User: The target is a beta-propeller domain-containing protein, WD repeat-containing protein 54 from Hemiselmis andersenii: MRAPGECITAVRLRANLCIASTVLGKIFIFNVDSRAIIADIQAHARACAAIAIHPLNLVIASVSEDTHWVVWNLDRVEKQEIEAIASGTVKDKMLCGVSFTGERGKDLHLAAFDSEYIFHLEGDPVPG

The starting nanobody, numbered sequentially rather than by an antibody scheme, is: EVQLVESGGGLVQAGGSLRLSCVASGIDSSKHARAWYRQPPGNERDWVATITRRGTNYADSVKGRFTVSRDNAKNTLYLQMNSLEPEDTATYYCWDYNKQIWGQGTLVTVSS

The two are predicted to dock like this:
């Protein structure tokens, strides 16, 4: 398994899916059972520095050095359907870390390069 | 066939305004997250703005000057660009996150 011609920044596993982010802002989803790439997502304009998997749903968050974060619903990814359900920015911060937190994973915590603080984002990124 | 087609680019003087459109065909994009990107001459493509079900977000360089909106009945995404500066000169691209497709782009040139 490998990303097409670019450096991987993060890898996460959930069930039979391998989810990888790259320095070119892509998110690469590989089904380890079928050994097939099932999604090639251009998620960010700059490096996608980190990804997190939601504790309860097939949902991921991605963050980028371009200050942008995106939450993706992947529950239909085997049918090649991908949904970006929320996004936002942390002003003037190159993001380097992300985690789903709070009750049932309803919040995000973000880390930025050269910051003493963890940014806490409230609001349910996963509807209903 | 699924396509995104941008329009509305052109030559405009600094301080002026321009409205870009992106019509989606072959898909119902009313629930899709959509974005505007731009590629200045000789540079990499940059994120400009994103609209999702949860709202809109803008790159710092355009915040307060640009507004993204959509008309679901026309399957069209808009970018209203005000107070244009020469640094806004770029080819502007429409992006659909769900389908992972780009439009062909529309050139905006802002002269002094």
């Amino acid at each position: 398994m490998r990303a097409p011609g670019e450096c991987i920044t993060a890898v996460r596993l959930r069930a039979n899916l391998c989810i990888a982010s790259t320095v070119l802002g892509k998110i690469f989803i590989f089904n380890v059972d079928s050994r097939a790439i099932i999604a090639d997502i251009q998620a960010h304009a700059r490096a996608c520095a980190a990804i997190a998997i939601h504790p309860l749903n097939l949902v991921i968050a991605s963050v980028s050095e371009d200050t942008h974060w995106v939450v993706w619903n992947l529950d239909r990814v085997e049918k090649q359907e991908i949904e970006a359900i929320a996004s936002g920015t942390v002003k003037d911060k190159m993001l380097c870390g992300v985690s789903f937190t709070g009750e049932r994973g309803k919040d995000l915590h973000l880390a930025a390069f050269d910051s003493e603080y963890i940014f806490h984002l409230e609001g349910d990124p996963v509807p209903g | 066939e699924v396509q995104l087609v941008e329009s509305g680019g052109g030559l405009v003087q600094a301080g002026g305004s321009l409205r870009l459109s992106c019509v989606a065909s072959g898909i119902d994009s009313s629930k899709h997250a959509r974005a505007w990107y731009r590629q200045p001459p000789g540079n990499e493509r940059d994120w400009v703005a994103t609209i999702t079900r949860r709202g809109t977000n803008y790159a710092d360089s355009v915040k307060g000057r640009f507004t993204v909106s959509r008309d679901n009945a026309k399957n069209t995404l808009y970018l209203q660009m005000n107070s244009l500066e020469p640094e806004d000169t770029a080819t502007y691209y429409c992006w659909d996150y769900n389908k992972q497709i780009w439009g062909q782009g529309t050139l905006v040139t802002v002269s002094s």

How does it sit?

Model: All structures and outcomes here are computed predictions, not assay results. CDR2 lies along the target strand from Glu83 to Gly88, while CDR3 reaches target Ile41, Gln42, Trp72, Ile82 and Ala84. In the nanobody's framework, Glu44 and Asp46 form salt bridges with target Arg46, and Trp47 rests against target His68 and Thr89. This design is the first incumbent, the best so far, against which each mutation is judged.

User: In CDR2, Arg53 forms a salt bridge with target Glu83 and leans on target Ile85. Relative to the incumbent, is R53G a tighter or looser binder?

Model: Much looser, by prediction. No reliable pose emerges, perhaps because glycine gives up both charge and packing.

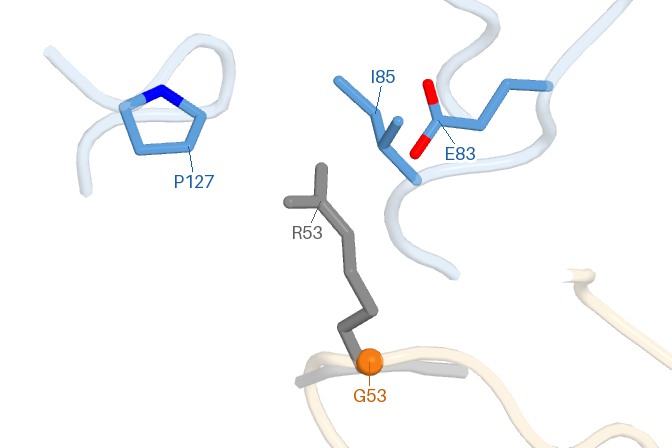
R53G, with the old side chain gray, the new residue orange, and target Glu83, Ile85 and Pro127 blue. Each close-up shows one of several predicted models, with close polar atoms joined by dashes; the description keeps to bonds found in a majority of the models.

User: Were the binder to carry R53I, replacing that same salt bridge partner, how would it fare?

Model: Likely far worse. Its placement is uncertain, but a hydrophobic side chain apparently cannot stand in for arginine.

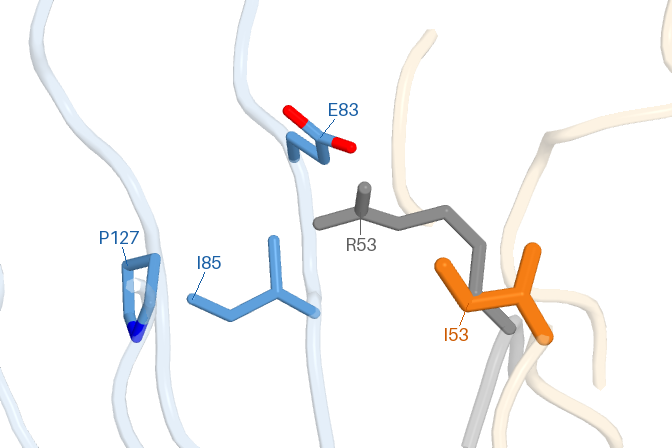
R53I beside target Glu83, Ile85 and Pro127.

User: Neighboring Arg54 contacts target Ala86 and hydrogen-bonds to the target's Asp124 backbone. Is R54Y a stronger binder than the incumbent?

Model: No, it is predicted to be much weaker, with no dependable pose. A rigid ring may be unable to reproduce arginine's reach to that backbone.

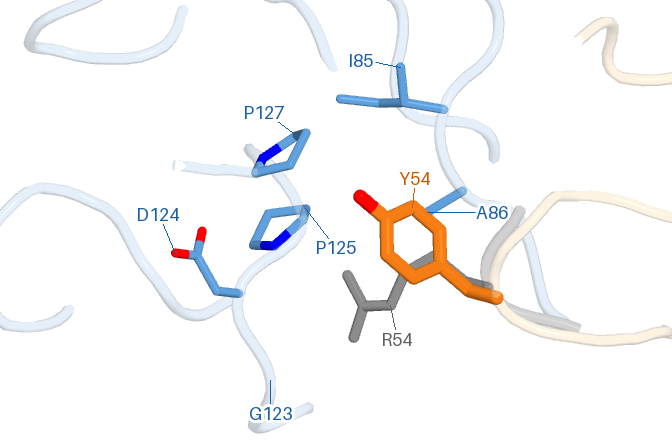
R54Y laid onto the earlier pose, near target Ile85, Ala86 and Asp124.

User: Is R53V, changing the partner of target Glu83 and Ile85, tighter or looser?

Model: Much looser in the prediction, again without a settled pose. Valine is short and uncharged, which probably suits the target's glutamate poorly.

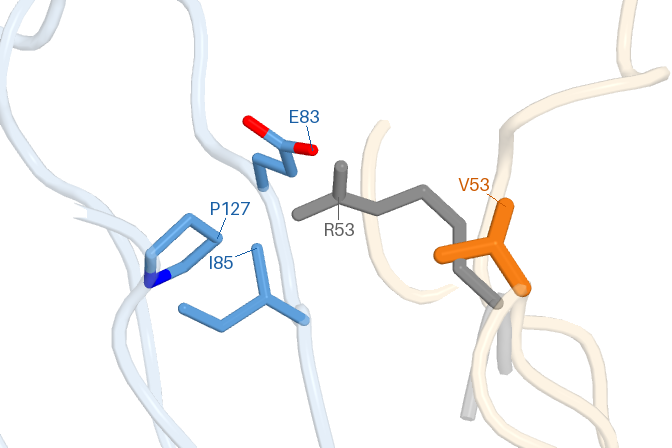
R53V near target Glu83, Ile85 and Pro127.

User: R54K+N57T changes the link to target Asp124 and also CDR2's Asn57, which hydrogen-bonds to target Ser87 and touches target Gly88. How would it fare?

Model: Likely better, and it becomes the incumbent. Both residues keep those contacts, while Lys54 adds packing against target Ile85 and Thr57 against target Ser87. A closer fit may explain the gain, though neither mutation can be credited alone.

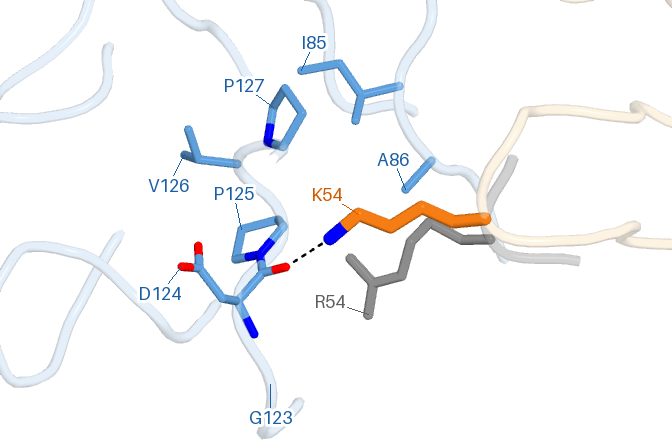
R54K beside target Ile85, Ala86 and Asp124.

User: R53Y+K54L replaces the residues meeting target Glu83, Ile85, Ala86 and Asp124. Is it stronger?

Model: No, it is expected to be far weaker. Tyr53 lies against target Ile85 and Pro127, and Leu54 against target Ala86. That packing seemingly cannot repay the lost salt bridge and backbone hydrogen bond.

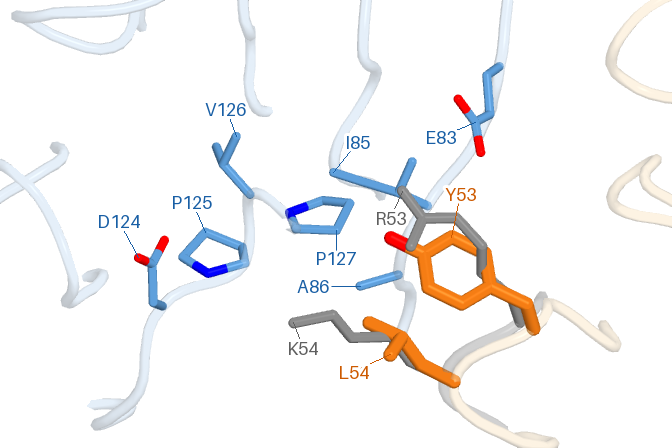
R53Y+K54L among target Glu83, Ile85, Ala86, Asp124 and Pro127.

User: In CDR3, Trp95 rests on target Gln42. Is W95Y tighter or looser?

Model: Tighter, as modelled, so it is carried forward. Tyr95 keeps the packing, and both it and binder Tyr37 now hydrogen-bond to the target's Gln42 backbone. Binder Gln100 shifts its backbone bond from target Gln42 to Asp40 and touches target Ala39. The smaller, hydroxyl-bearing ring probably suits this strand's available backbone groups.

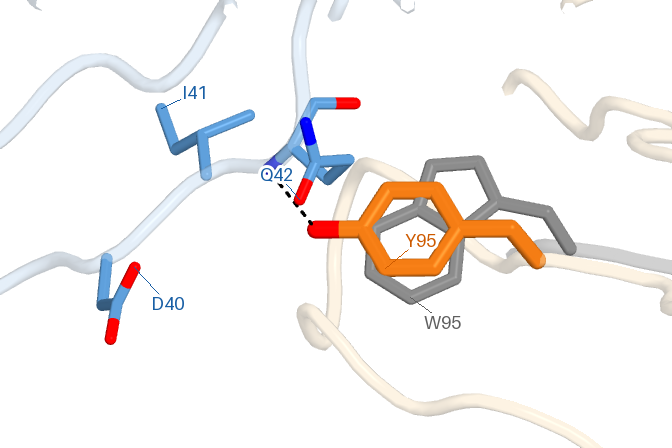
W95Y beside target Asp40, Ile41 and Gln42.

User: CDR1's Ala33 sits against target Ala84. How would the binder fare with A33E?

Model: Likely far worse, with no trustworthy pose. There may be too little room for a long, charged side chain.

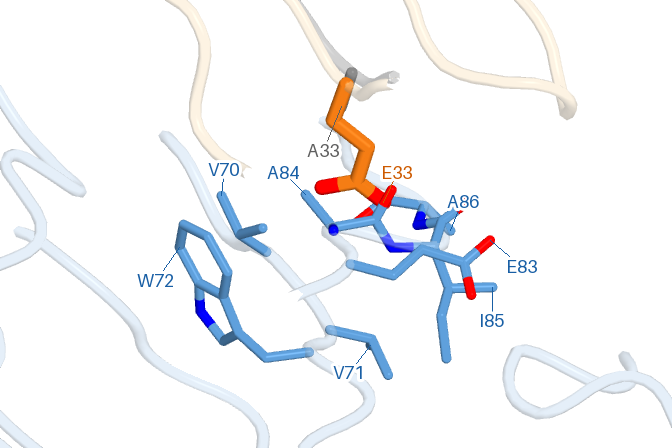
A33E laid onto the earlier pose, near target Trp72, Glu83 and Ala84.

User: Binder Thr57 and Tyr95 pack against and hydrogen-bond to target Ser87 and Gln42, respectively. Is T57I+Y95L stronger?

Model: No, weaker by prediction. Ile57 retains the packing but loses a hydrogen bond to target Ser87, and Leu95 only grazes target Gln42. Binder Tyr37 and Thr52 also lose bonds to the target backbone, although Gln100 regains one. Removing the hydroxyls may be the cost, but the two effects cannot be separated.

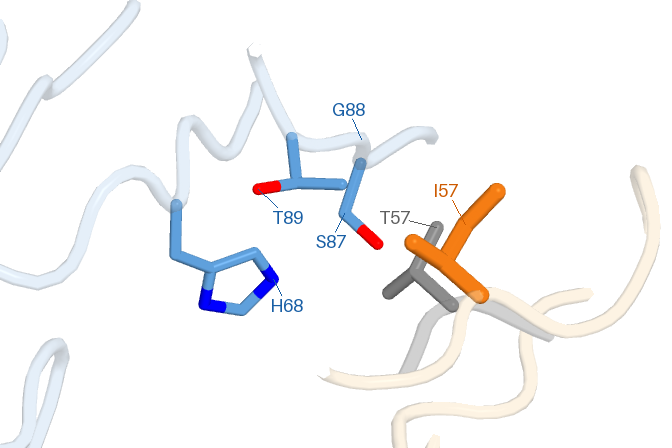
T57I near target His68, Ser87 and Gly88.

User: CDR2's Thr50 only brushes target His68 and Ser87. Is T50R tighter or looser?

Model: Much looser, as computed. Arg50 gains a hydrogen bond to the target's Ala43 backbone, but binder Thr57 loses its packing against target Ser87. Arginine's bulk may disturb the surrounding fit.

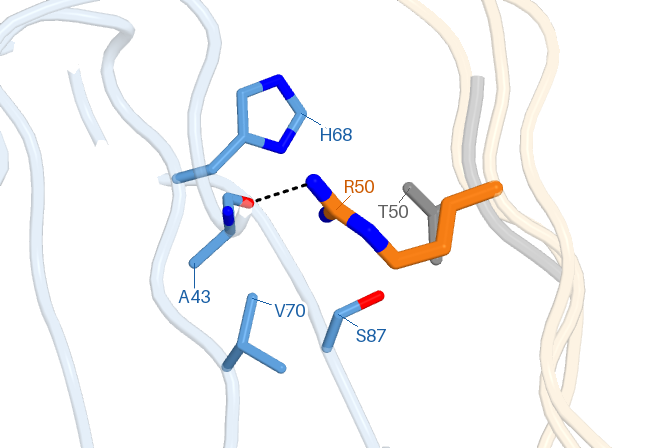
T50R among target Ala43, His68 and Ser87.

User: Were the binder to carry A33G, removing the methyl that meets target Ala84, how would it fare?

Model: Likely better, making it the incumbent. Gly33 hardly contacts target Ala84, but binder His32 now hydrogen-bonds to target Glu81 and packs against it and target Glu83. Binder Asn98 loses its packing with target Ile82. Glycine may let CDR1 settle closer, consistent with glutamate fitting poorly here.

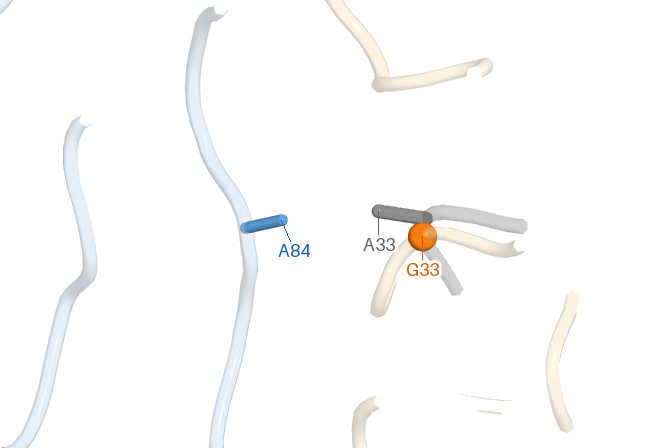
A33G beside target Ala84.

User: CDR3's Lys99 scarcely reaches target Gln80. Is K99R stronger?

Model: No, predicted affinity is about equivalent, so the incumbent stays. Arg99 finds no lasting target contact. Binder His32 loses its contacts with target Glu81, suggesting that these alone do not explain the gain from A33G.

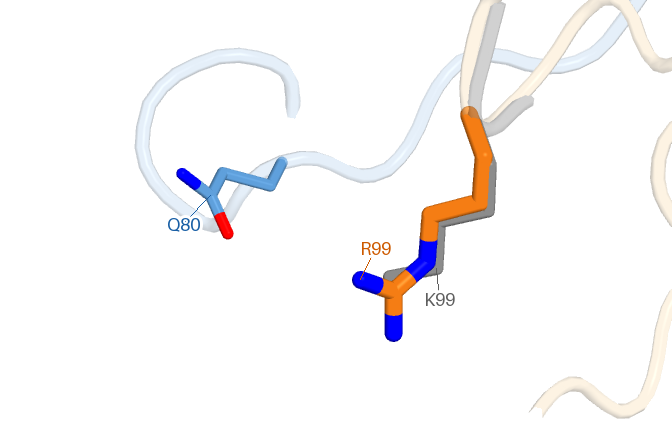
K99R near target Gln80.

User: Binder Lys54 touches target Ala86 and bonds to the target's Asp124 backbone. Is K54Y tighter or looser?

Model: Looser, by prediction. Tyr54 merely skims target Ile85 and Pro127, and binder His32 loses its contacts with target Glu81 and Glu83. As with R54Y, the position seems to prefer a flexible, positive hydrogen-bond donor.

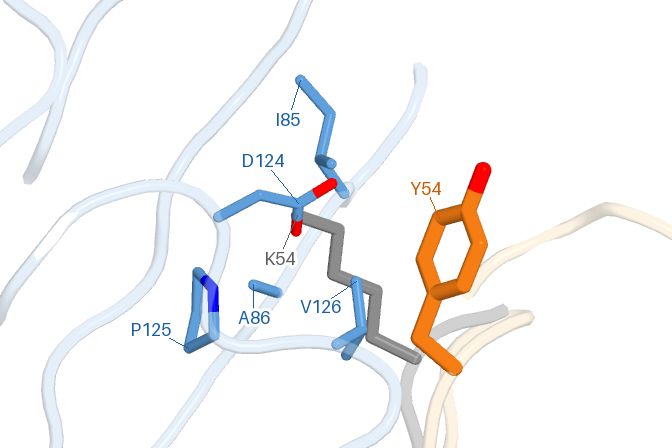
K54Y near target Ile85, Ala86 and Asp124.

User: In CDR2, Thr50 lightly contacts target His68 and Ser87, while Thr52 nestles against target Ala84, Ile85 and Ala86. How would T50N+T52W fare?

Model: Likely far worse. Asn50 hydrogen-bonds to target His68, but Trp52 packs only against target Ala84, and binder His32 loses both target glutamates. Tryptophan may be too bulky, though either mutation could be responsible.

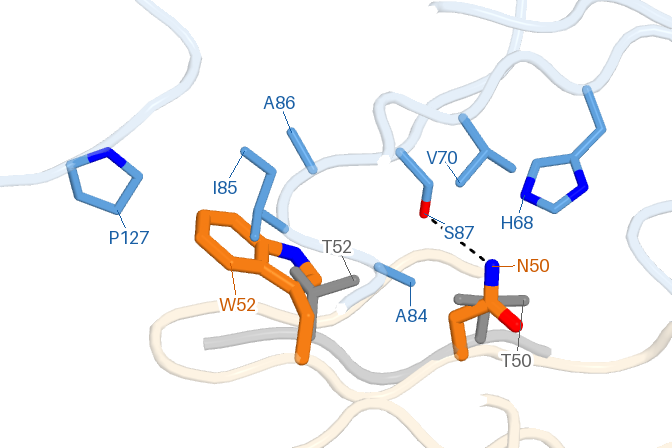
T50N+T52W among target His68, Ala84, Ile85 and Ala86.

User: Binder Tyr95 supplies packing and a backbone hydrogen bond at target Gln42. Is Y95S stronger?

Model: No, it is modelled as far weaker. Ser95 makes no persistent target contact, and binder His32 again loses the glutamates. A hydroxyl apparently needs the ring to carry it within reach.

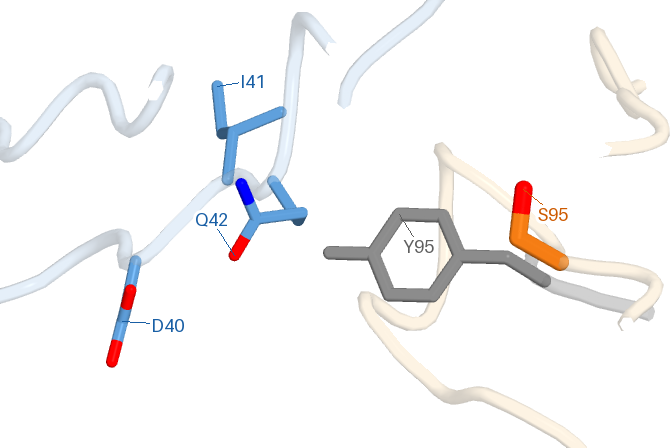
Y95S beside target Asp40, Ile41 and Gln42.

User: Is T52D, replacing the threonine against target Ala84, Ile85 and Ala86, tighter or looser?

Model: Much looser, as predicted. Asp52 gains hydrogen bonds to target Ser87 but keeps its packing only with target Ala86. Binder His32 loses contacts too, including its backbone pairing with target Ala84. Partly burying a negative charge probably costs more than the new bonds return.

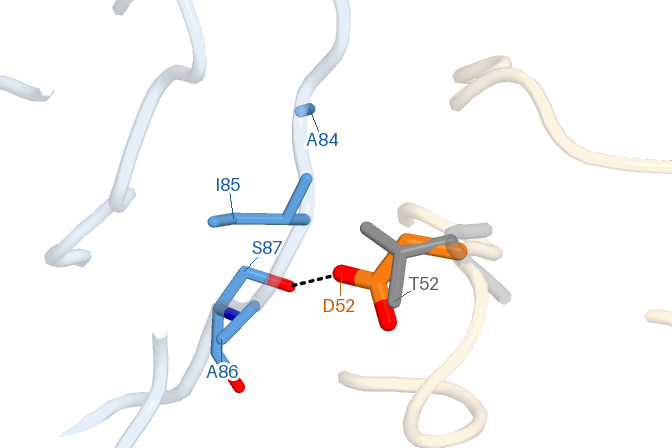
T52D along target Ala84, Ile85, Ala86 and Ser87.

User: Which design is best overall, and what does this target want?

Model: The best is A33G+R54K+N57T+W95Y, predicted to bind far better than the start, with a confidently modelled interface: EVQLVESGGGLVQAGGSLRLSCVASGIDSSKHGRAWYRQPPGNERDWVATITRKGTTYADSVKGRFTVSRDNAKNTLYLQMNSLEPEDTATYYCYDYNKQIWGQGTLVTVSS

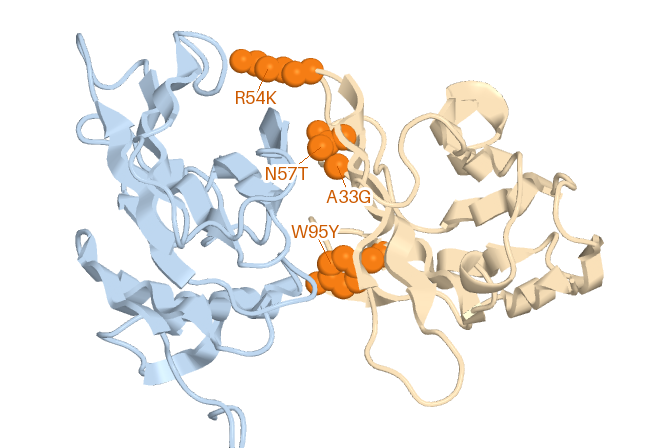
The final complex, with the target pale blue, the binder pale orange and the mutated side chains as orange spheres.

The predictions favor a close fit along the target's Glu83 to Gly88 strand. On the binder, that means glycine at 33, compact threonines at 50, 52 and 57, arginine at 53 to pair with target Glu83, and lysine or arginine at 54 to reach the target's Asp124 backbone. At target Gln42, they favor tyrosine at binder position 95, supported by Tyr37 and Gln100. The framework's Asp46 salt bridge and Trp47 packing persist, though no mutation tests them.

The predictions disfavor uncharged replacements at binder positions 53 and 54, acidic side chains at 33 and 52, arginine at 50, and loss of the ring at 95. They also suggest that a new hydrogen bond is a poor trade when the packing around it is lost.